The target is a Rap1a immunity protein domain-containing protein from Comamonadaceae, or possibly one domain of it: MKHPPTLTHLFKTTAWLLATTLCTAHAMSLRELQALSQSEPQGENYANYYLAGVMEGAMEAHLKDARHGARPTLCLSGRAPPPTMARRLLDAELQRHPDVYEADMPVQLVLTNALAASYPCK

The starting binder is a nanobody of 120 residues: EVQLVESGGGLVQAGGSLRLSCAASGFDLEDGETTWYRQAPGKEREWVAAIGITDRIKYADSVKGRFTISRDNSKNTVYLQMNSLKPEDTAVYYCNVNIITTTFHMDEYWGQGTQVTVSS

The predicted pose of the binder on its target:
Amino acid sequence: MKHPPTLTHLFKTTAWLLATTLCTAHAMSLRELQALSQSEPQGENYANYYLAGVMEGAMEAHLKDARHGARPTLCLSGRAPPPTMARRLLDAELQRHPDVYEADMPVQLVLTNALAASYPCK
Amino acid sequence: EVQLVESGGGLVQAGGSLRLSCAASGFDLEDGETTWYRQAPGKEREWVAAIGITDRIKYADSVKGRFTISRDNSKNTVYLQMNSLKPEDTAVYYCNVNIITTTFHMDEYWGQGTQVTVSS
Repeated sequence: MKHPPTLTHLFKTTAWLLATTLCTAHAMSLRELQALSQSEPQGENYANYYLAGVMEGAMEAHLKDARHGARPTLCLSGRAPPPTMARRLLDAELQRHPDVYEADMPVQLVLTNALAASYPCK
Repeated sequence: EVQLVESGGGLVQAGGSLRLSCAASGFDLEDGETTWYRQAPGKEREWVAAIGITDRIKYADSVKGRFTISRDNSKNTVYLQMNSLKPEDTAVYYCNVNIITTTFHMDEYWGQGTQVTVSS
């Protein structure tokens, strides 16, 4: 009886390498967000959850830059927008600038611009 | 406390119409996604129509062109207008709402259901 090669060890190693490669972070595009939103009934909920996270991250990155002396472009006046505002801001920005945003543009860029437009500094 | 109350079900002849209502209390429907589900006896619950934040609307293929979902924010109510009803539409219809919280959690609420019976 020939010894079988232990494919379990190679499969585990390959699976880990493939998983790490497939998990490379990239910014979700407008096209990808729309595809998520149109999936199954829960897809819109998942898209809105993602948008809320992107908005929170953009606000935190902006506050960090301001603490390090960057000129502020976003002024919240002590009030954080609620999570549902992320979808509203995104949709409003896309309506306001129908010719500016291509489908492969990152959602984070669009939402960051939407925040600056809605919470300007004077 | 959150409540969802469905109403408007009943018995109707094939080709007829019904309008279902899902009235919410304890939160605003405009801040979440509302989905109508239905379940016929002996079958799995299936998705029918959904209306989300900023009035984004989806329909299952089996009801497109016959059913219309809408929301009235002043009454905090979602409607399902069902036209050209078929015996295959006979089911208990359920209202489902999902709302995203600031803690990266979705709160999910279900109504009690309303019976729709379409006679041939």

The site is mostly helical and centres on two stretches of the target, Ser37 to Tyr49 and Pro83 to Asp91. All three binder loops, CDR1, CDR2 and CDR3, reach it, as does framework residue Trp47. Numbering runs sequentially along each chain rather than by an antibody scheme, and residues belong to the binder unless marked as the target's. All structures and effects on binding described here are computed, not measured.

Q: In step 1, does the starting design's predicted binding survive Glu33Lys/Ile53Tyr/Thr101Val/Phe104Gly intact?

A: No, it is predicted to weaken greatly, and the starting design remains the running best. Before mutation, Glu33 hydrogen bonds to target Asn45, Ile53 rests against target Thr84, Arg87 and Arg88, and Phe104 lies on target Tyr49 and Glu56. Thr101 only grazes target Pro83. The variant cannot be placed reliably, so its contacts are unknown and no single mutation can be blamed.

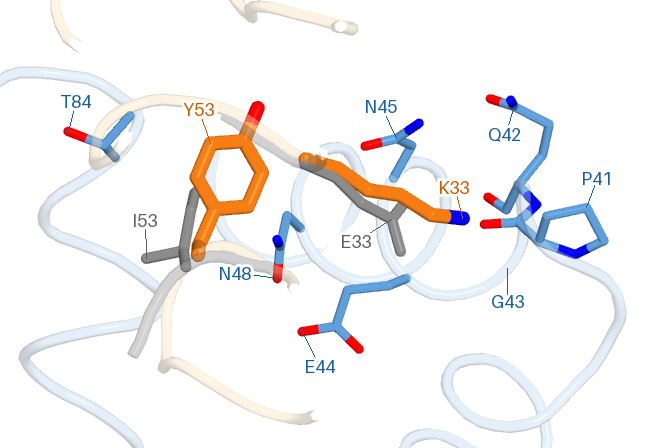
Ile53Tyr and Glu33Lys are laid onto the earlier pose near target Glu44, Asn45 and Thr84, with old side chains gray, new ones orange and target residues blue. In every panel, a dashed line is a polar contact in that particular model; some don't hold up in repeat predictions, and the text doesn't count them.

Q: In step 2, does Glu30Asp/Asp31Asn/Arg56Ile/Ile100Phe bring about stronger predicted binding than that of the running best?

A: No, modelled binding weakens, and the set is dropped. It removes the charges behind the salt bridges from Asp31 to target Arg88 and from Arg56 to target Glu44. It also puts a ring where Ile100 fits against target Asn48, Tyr49 and Pro83. Either could matter, but there is no dependable model of the new complex.

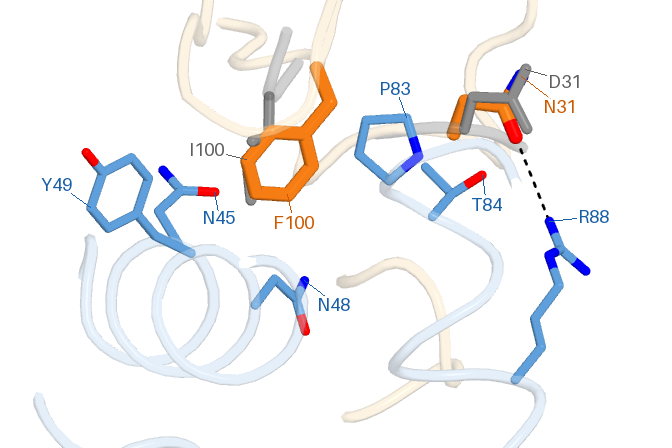
Ile100Phe and Asp31Asn are shown with target Asn48, Tyr49, Pro83 and Arg88.

Q: I'm worried that step 3, Phe104Val, might wreck binding. Should I be?

A: No, it seems to leave predicted binding alone, and the running best is unchanged. Phe104, in CDR3, lies against target Tyr49 and Glu56 and hydrogen bonds to that tyrosine through its backbone. Valine only brushes the tyrosine, which suggests that the ring and its contacts contribute little.

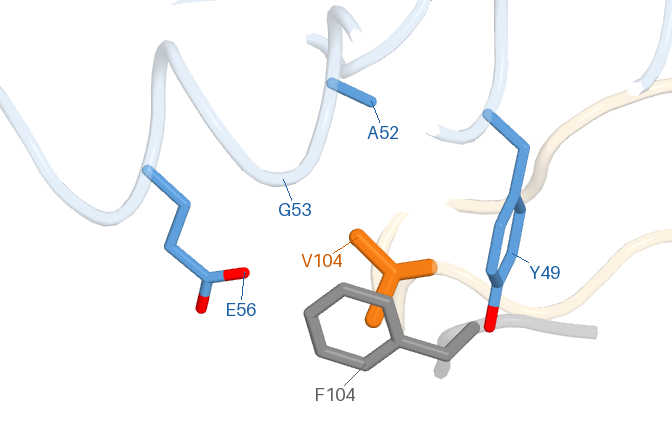
Phe104Val is shown with target Tyr49, Ala52 and Glu56.

Q: In step 4, does the Thr54Asn variant gain or lose predicted affinity compared with the running best?

A: It gains a great deal of predicted affinity and becomes the running best. Thr54, in CDR2, touches target Arg88 and hydrogen bonds to target Asp91, whereas asparagine retains only the hydrogen bond. Elsewhere, Trp47 gains packing and a hydrogen bond with target Glu40, while Lys58 loses hydrogen bonds to the backbone of target Glu40 and Pro41. The longer amide may meet the aspartate at a better angle, but the contacts do not explain so large a gain.

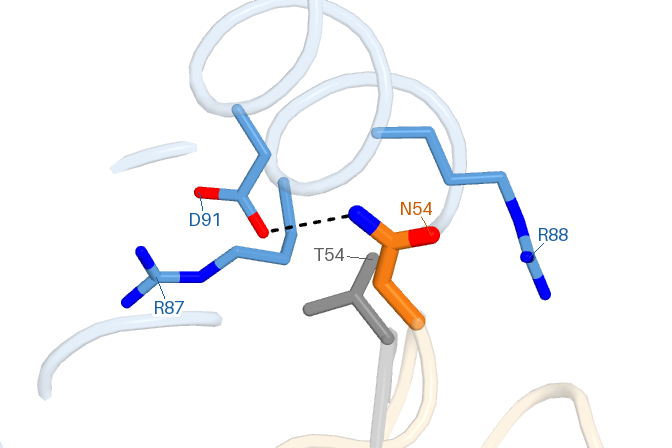
Thr54Asn is shown with target Arg87, Arg88 and Asp91.

Q: Which direction does predicted binding move with Glu33Gln in step 5?

A: Upward, so Gln33 joins Asn54 in the running best. Glu33, in CDR1, hydrogen bonds to target Asn45 but also lies against the acidic target Glu44. Glutamine stays against both and hydrogen bonds instead to the backbone of target Pro41. It probably helps by removing a charge repulsion and supplying a hydrogen bond donor at nearly the same size. Nearby, Ile53 reaches target Asn48 and Asn54 settles against target Arg88, which loses its salt bridge with Asp31.

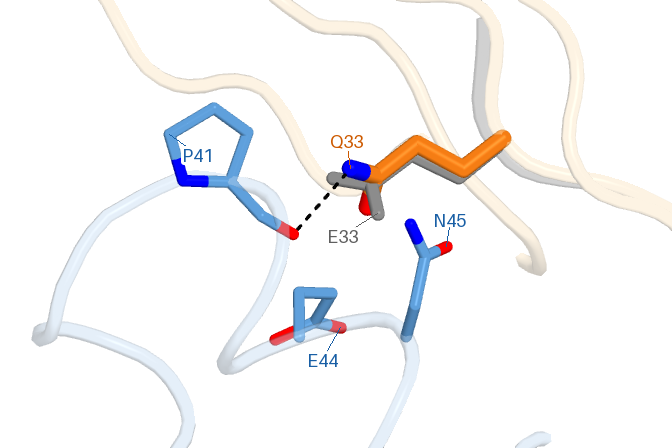
Glu33Gln is shown with target Pro41, Glu44 and Asn45.

Q: In step 6, does predicted binding survive Asn54Gln/Arg56Trp/Ile100Tyr/Thr103Tyr intact?

A: No, it is expected to weaken sharply, and the running best stands. By now Arg56 forms salt bridges with both target Glu44 and Asp91, which tryptophan cannot do. The set also lengthens Asn54, another partner of that aspartate, and enlarges both the well-packed Ile100 and Thr103, which has no lasting contact. With no trustworthy pose, lost charge pairing and crowding are only possibilities.

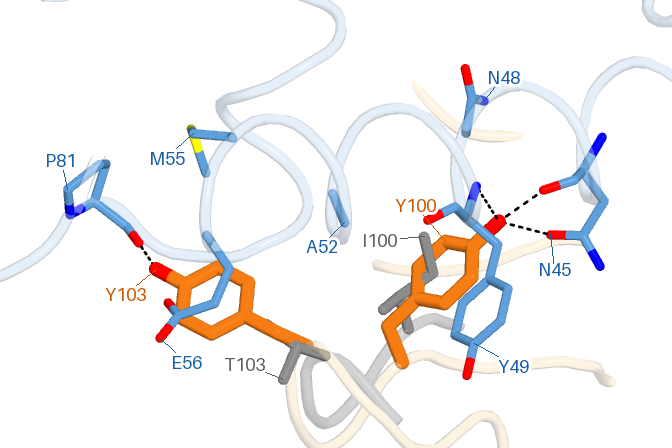
Thr103Tyr and Ile100Tyr are shown with target Asn48, Tyr49, Ala52 and Glu56.

Q: In step 7, does Asp31Tyr/Ala50Met/His105Trp/Met106His give stronger predicted binding than the running best?

A: No, computed binding is much weaker, and none of these is kept. Met106 lies against target Asn45 and Tyr49, but the more polar histidine finds no stable partner. Tyr31 has less contact with target Thr84 than Asp31 has, and Tyr37 loses its hydrogen bond to target Gln42. New contacts, including Met50 against target Glu44 and a hydrogen bond from the Trp105 backbone to target Tyr49, apparently fail to compensate.

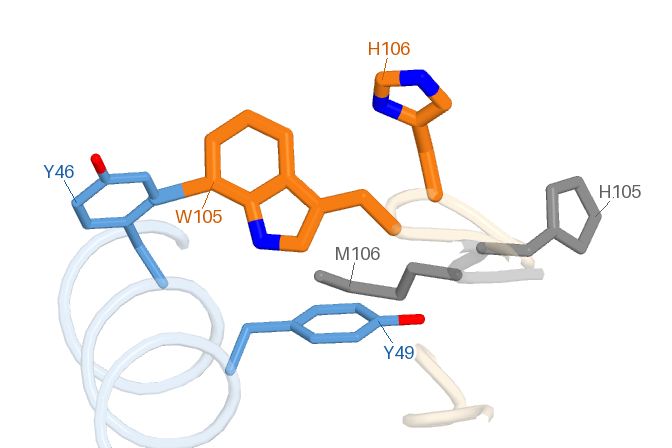
Met106His and His105Trp are shown with target Tyr46 and Tyr49, with the old binder laid onto the new pose.

Q: Should I worry that step 8, Arg56Leu, might wreck binding?

A: Yes, binding is predicted to worsen greatly, so Arg56 stays. Leucine still touches target Glu44, but gives up the salt bridges to target Glu44 and Asp91 and the contact with target Arg87. Its CDR2 neighbours Asn54 and Lys58 lose contacts too. A long, positive side chain between the two acids seems valuable, even with the like charge of target Arg87 close by.

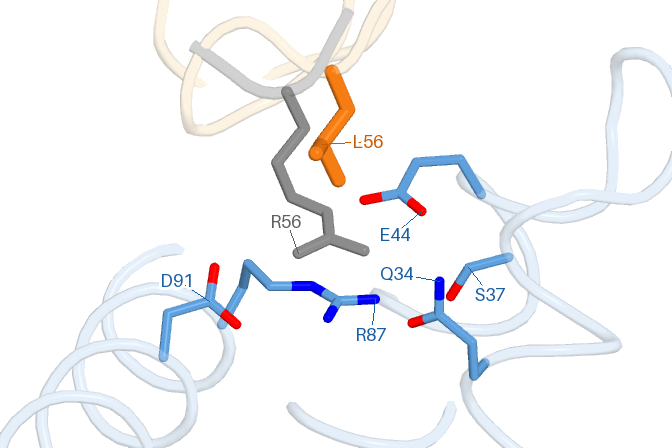
Arg56Leu is shown with target Glu44, Arg87 and Asp91.

Q: In step 9, does the Thr35Arg/Asn96Thr/Phe104Tyr/Glu108His variant gain or lose predicted affinity?

A: It loses heavily in the prediction and is set aside. In the running best, Thr35 sits against target Pro41 and Phe104 contacts target Tyr49 and Glu56, while Asn96 and Glu108 hardly engage the target. A long, charged arginine may fit poorly against the proline, but the variant's placement is too uncertain to tell.

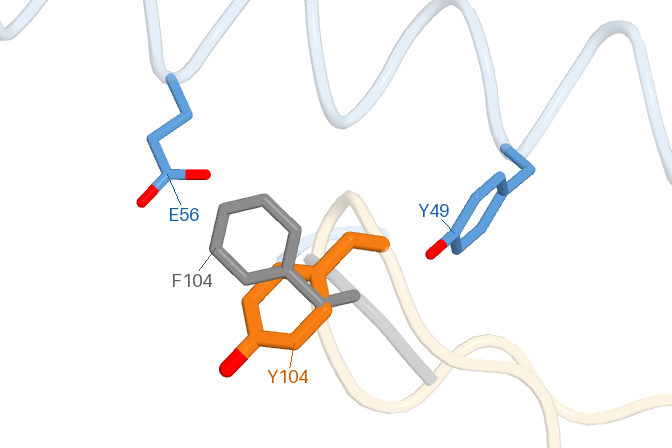
Phe104Tyr is laid onto the earlier pose beside target Tyr49 and Glu56.

Q: Which direction does predicted binding move with Ile53Thr in step 10?

A: Steeply downward, so Ile53 is retained. Isoleucine nestles among target Asn48, Thr84, Arg87 and Arg88, whereas the smaller, polar threonine only skims the surface. Gln33, Asn54 and Arg56 also lose some packing. Arginine and threonine side chains have nonpolar carbons as well as polar groups, which may be why this polar-looking patch favors a hydrophobic partner.

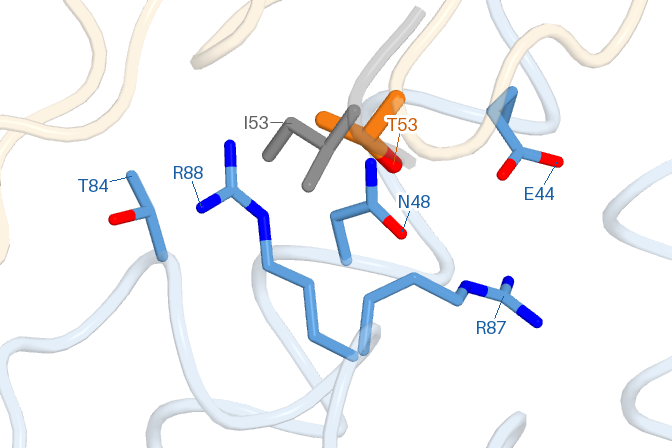
Ile53Thr is shown with target Asn48, Thr84, Arg87 and Arg88.

Q: In step 11, does predicted binding survive Asp31Asn/Thr35Val/Ile100Leu/Phe104Ala intact?

A: Yes, and it is predicted to improve, so all four mutations enter the running best. Asn31 stays on target Thr84, and Val35 stays on target Pro41, where a methyl in place of a hydroxyl may better suit the nonpolar ring. Leu100 keeps target Pro83 but trades target Asn48 and Tyr49 for target Ala52 and Thr84. Position 104 leaves target Tyr49 and Glu56 for target Pro83, and Gln33 and Ala50 close in on target Pro41. Better packing around both prolines is a plausible cause, although the credit cannot be assigned to any one mutation.

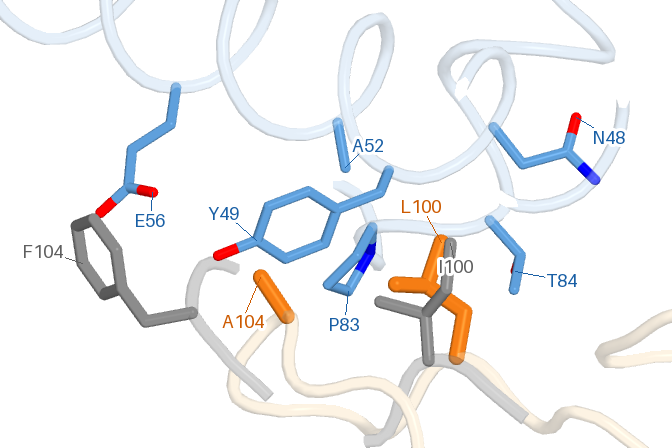
Ile100Leu and Phe104Ala are shown with target Tyr49, Ala52, Pro83 and Thr84.

Q: In step 12, does Ile53Thr/Leu100Gly/Thr101Gln/Thr102Gly bring about stronger predicted binding than that of the running best?

A: No, modelled binding weakens severely, and the set is discarded. No reliable pose emerges, but Ile53Thr is already costly alone, and Leu100Gly removes a side chain that covers target Ala52, Pro83 and Thr84. Thr101 and Thr102 have little contact to lose, though the added glycines may make CDR3 floppier.

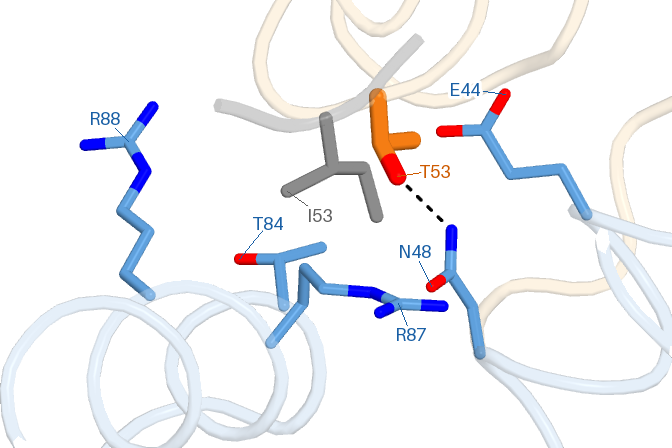
Ile53Thr is shown with target Glu44, Asn48, Thr84, Arg87 and Arg88.

Q: I'm worried that step 13, Thr101Tyr, might wreck binding. Should I be?

A: No, predicted binding stays about level, and the running best keeps Thr101. Either side chain only grazes target Pro83. The loop adjusts, with Leu100 shifting from target Ala52 to target Tyr49, Thr103 picking up both, and Ala104 leaving target Pro83. Position 101 appears peripheral enough to accept a ring without benefiting from it.

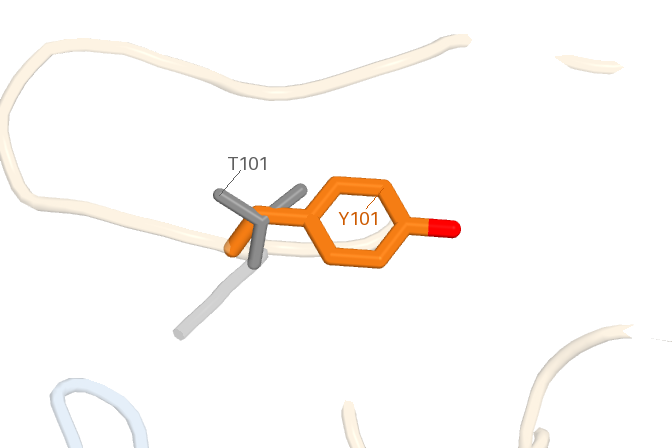
Thr101Tyr is shown with no target residue near enough to be drawn.

Q: In step 14, does the Arg56Ala variant gain or lose predicted affinity compared with the running best?

A: It loses a great deal of predicted affinity and is not kept. Alanine scarcely reaches target Glu44, and the salt bridges to target Glu44 and Asp91 vanish, along with the packing against target Arg87. Since no contacts change elsewhere, this points to the arginine itself more directly than Arg56Leu does.

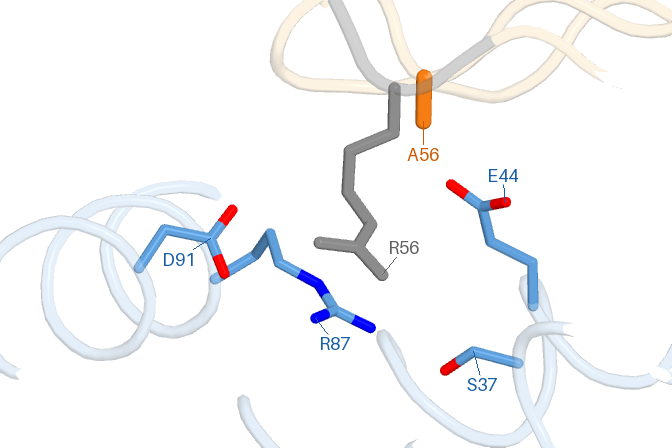
Arg56Ala is shown with target Ser37, Glu44, Arg87 and Asp91.

Q: Which direction does predicted binding move with Gln33Ile/Val35Ile/Ile53Val/Leu100Lys in step 15?

A: Far downward, leaving the running best as it is. Isoleucine lacks the amide with which Gln33 can hydrogen bond to target Pro41 and Asn45. The set also adds bulk at position 35 beside that proline, trims Ile53, and brings a charge to the largely nonpolar patch at target Ala52 and Pro83. Any of these could hurt, and the pose is too uncertain to separate them.

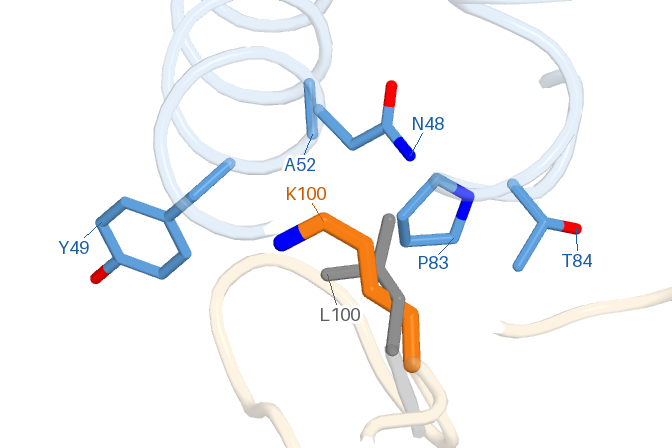
Leu100Lys is shown with target Ala52, Pro83 and Thr84.

Q: In step 16, does predicted binding survive Glu30Tyr/Asn98Thr/Leu100Pro/Ala104Val intact?

A: No, it is predicted to weaken, and the mutations are left behind. Tyr30 gains packing and a backbone hydrogen bond with target Arg88, Thr98 adds a hydrogen bond to target Asn45, and Lys58 forms a salt bridge with target Glu44. However, Pro100 keeps only target Thr84, and Val104 slips off target Pro83. The lost nonpolar packing, or proline's constraint on the loop, may outweigh the new contacts.

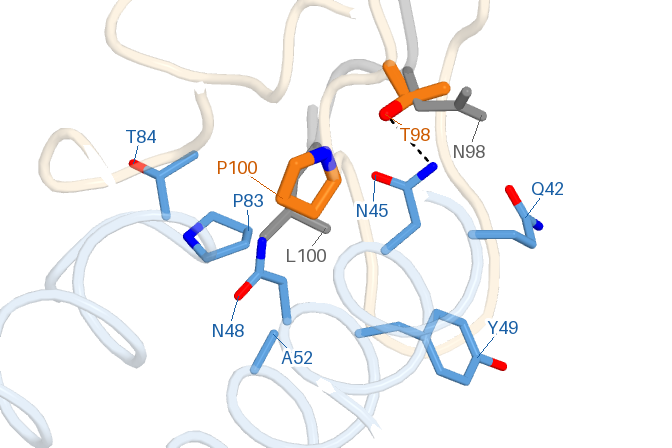
Leu100Pro and Asn98Thr are shown with target Asn45, Ala52, Pro83 and Thr84.

Q: In step 17, does Asn54Arg/Leu100Arg/Thr101Ser/Met106Arg give stronger predicted binding than the running best?

A: No, computed binding falls sharply, and the running best holds. Arginines replace Asn54 beside target Arg88 and Asp91, Leu100 on target Ala52, Pro83 and Thr84, and Met106 on target Tyr49. Repulsion from the target's arginines and burial of charge are both plausible, but no dependable pose is available to check them.

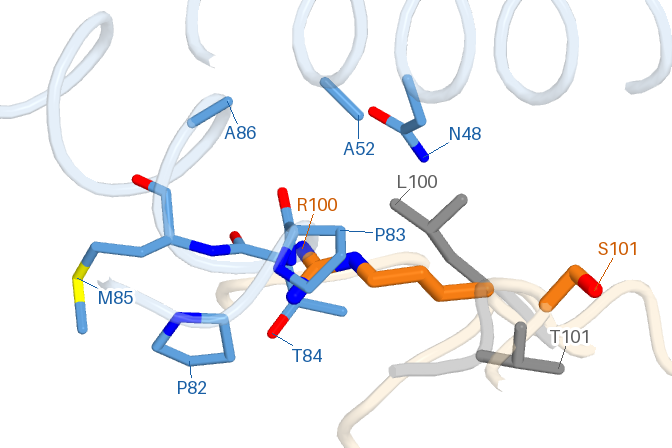
Leu100Arg and Thr101Ser are laid onto the earlier pose near target Ala52, Pro83 and Thr84.

The best design overall comes from step 11 and carries Asp31Asn/Glu33Gln/Thr35Val/Thr54Asn/Ile100Leu/Phe104Ala. It is predicted to bind far better than the start, and its interface is modelled with confidence.

Its sequence is: EVQLVESGGGLVQAGGSLRLSCAASGFDLENGQTVWYRQAPGKEREWVAAIGINDRIKYADSVKGRFTISRDNSKNTVYLQMNSLKPEDTAVYYCNVNILTTTAHMDEYWGQGTQVTVSS

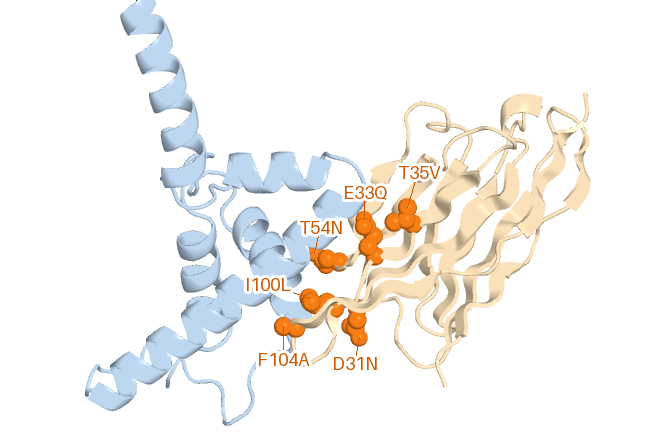
The whole final complex is shown with the target pale blue, the binder pale orange and side chains that differ from the start as orange spheres.

For this target, the predictions most clearly favor three CDR2 residues, each supported by single mutations. Hydrophobic Ile53 fills the space among target Asn48, Thr84, Arg87 and Arg88, Asn54 offers an amide to target Asp91, and positive Arg56 spans target Glu44 and Asp91. In CDR1, they prefer neutral Gln33 to an acid beside target Glu44. Less certainly, because the evidence comes from combined mutations, they favor nonpolar side chains elsewhere: Val35 on target Pro41, Leu100 on target Ala52 and Pro83, and Met106 on target Tyr49. Position 104 needs no ring, and position 101 tolerates one.

The predictions argue against a smaller, polar residue at position 53 or a shorter, uncharged one at 56. They also disfavor every combination tried that puts an aromatic ring, a charge, glycine or proline at position 100.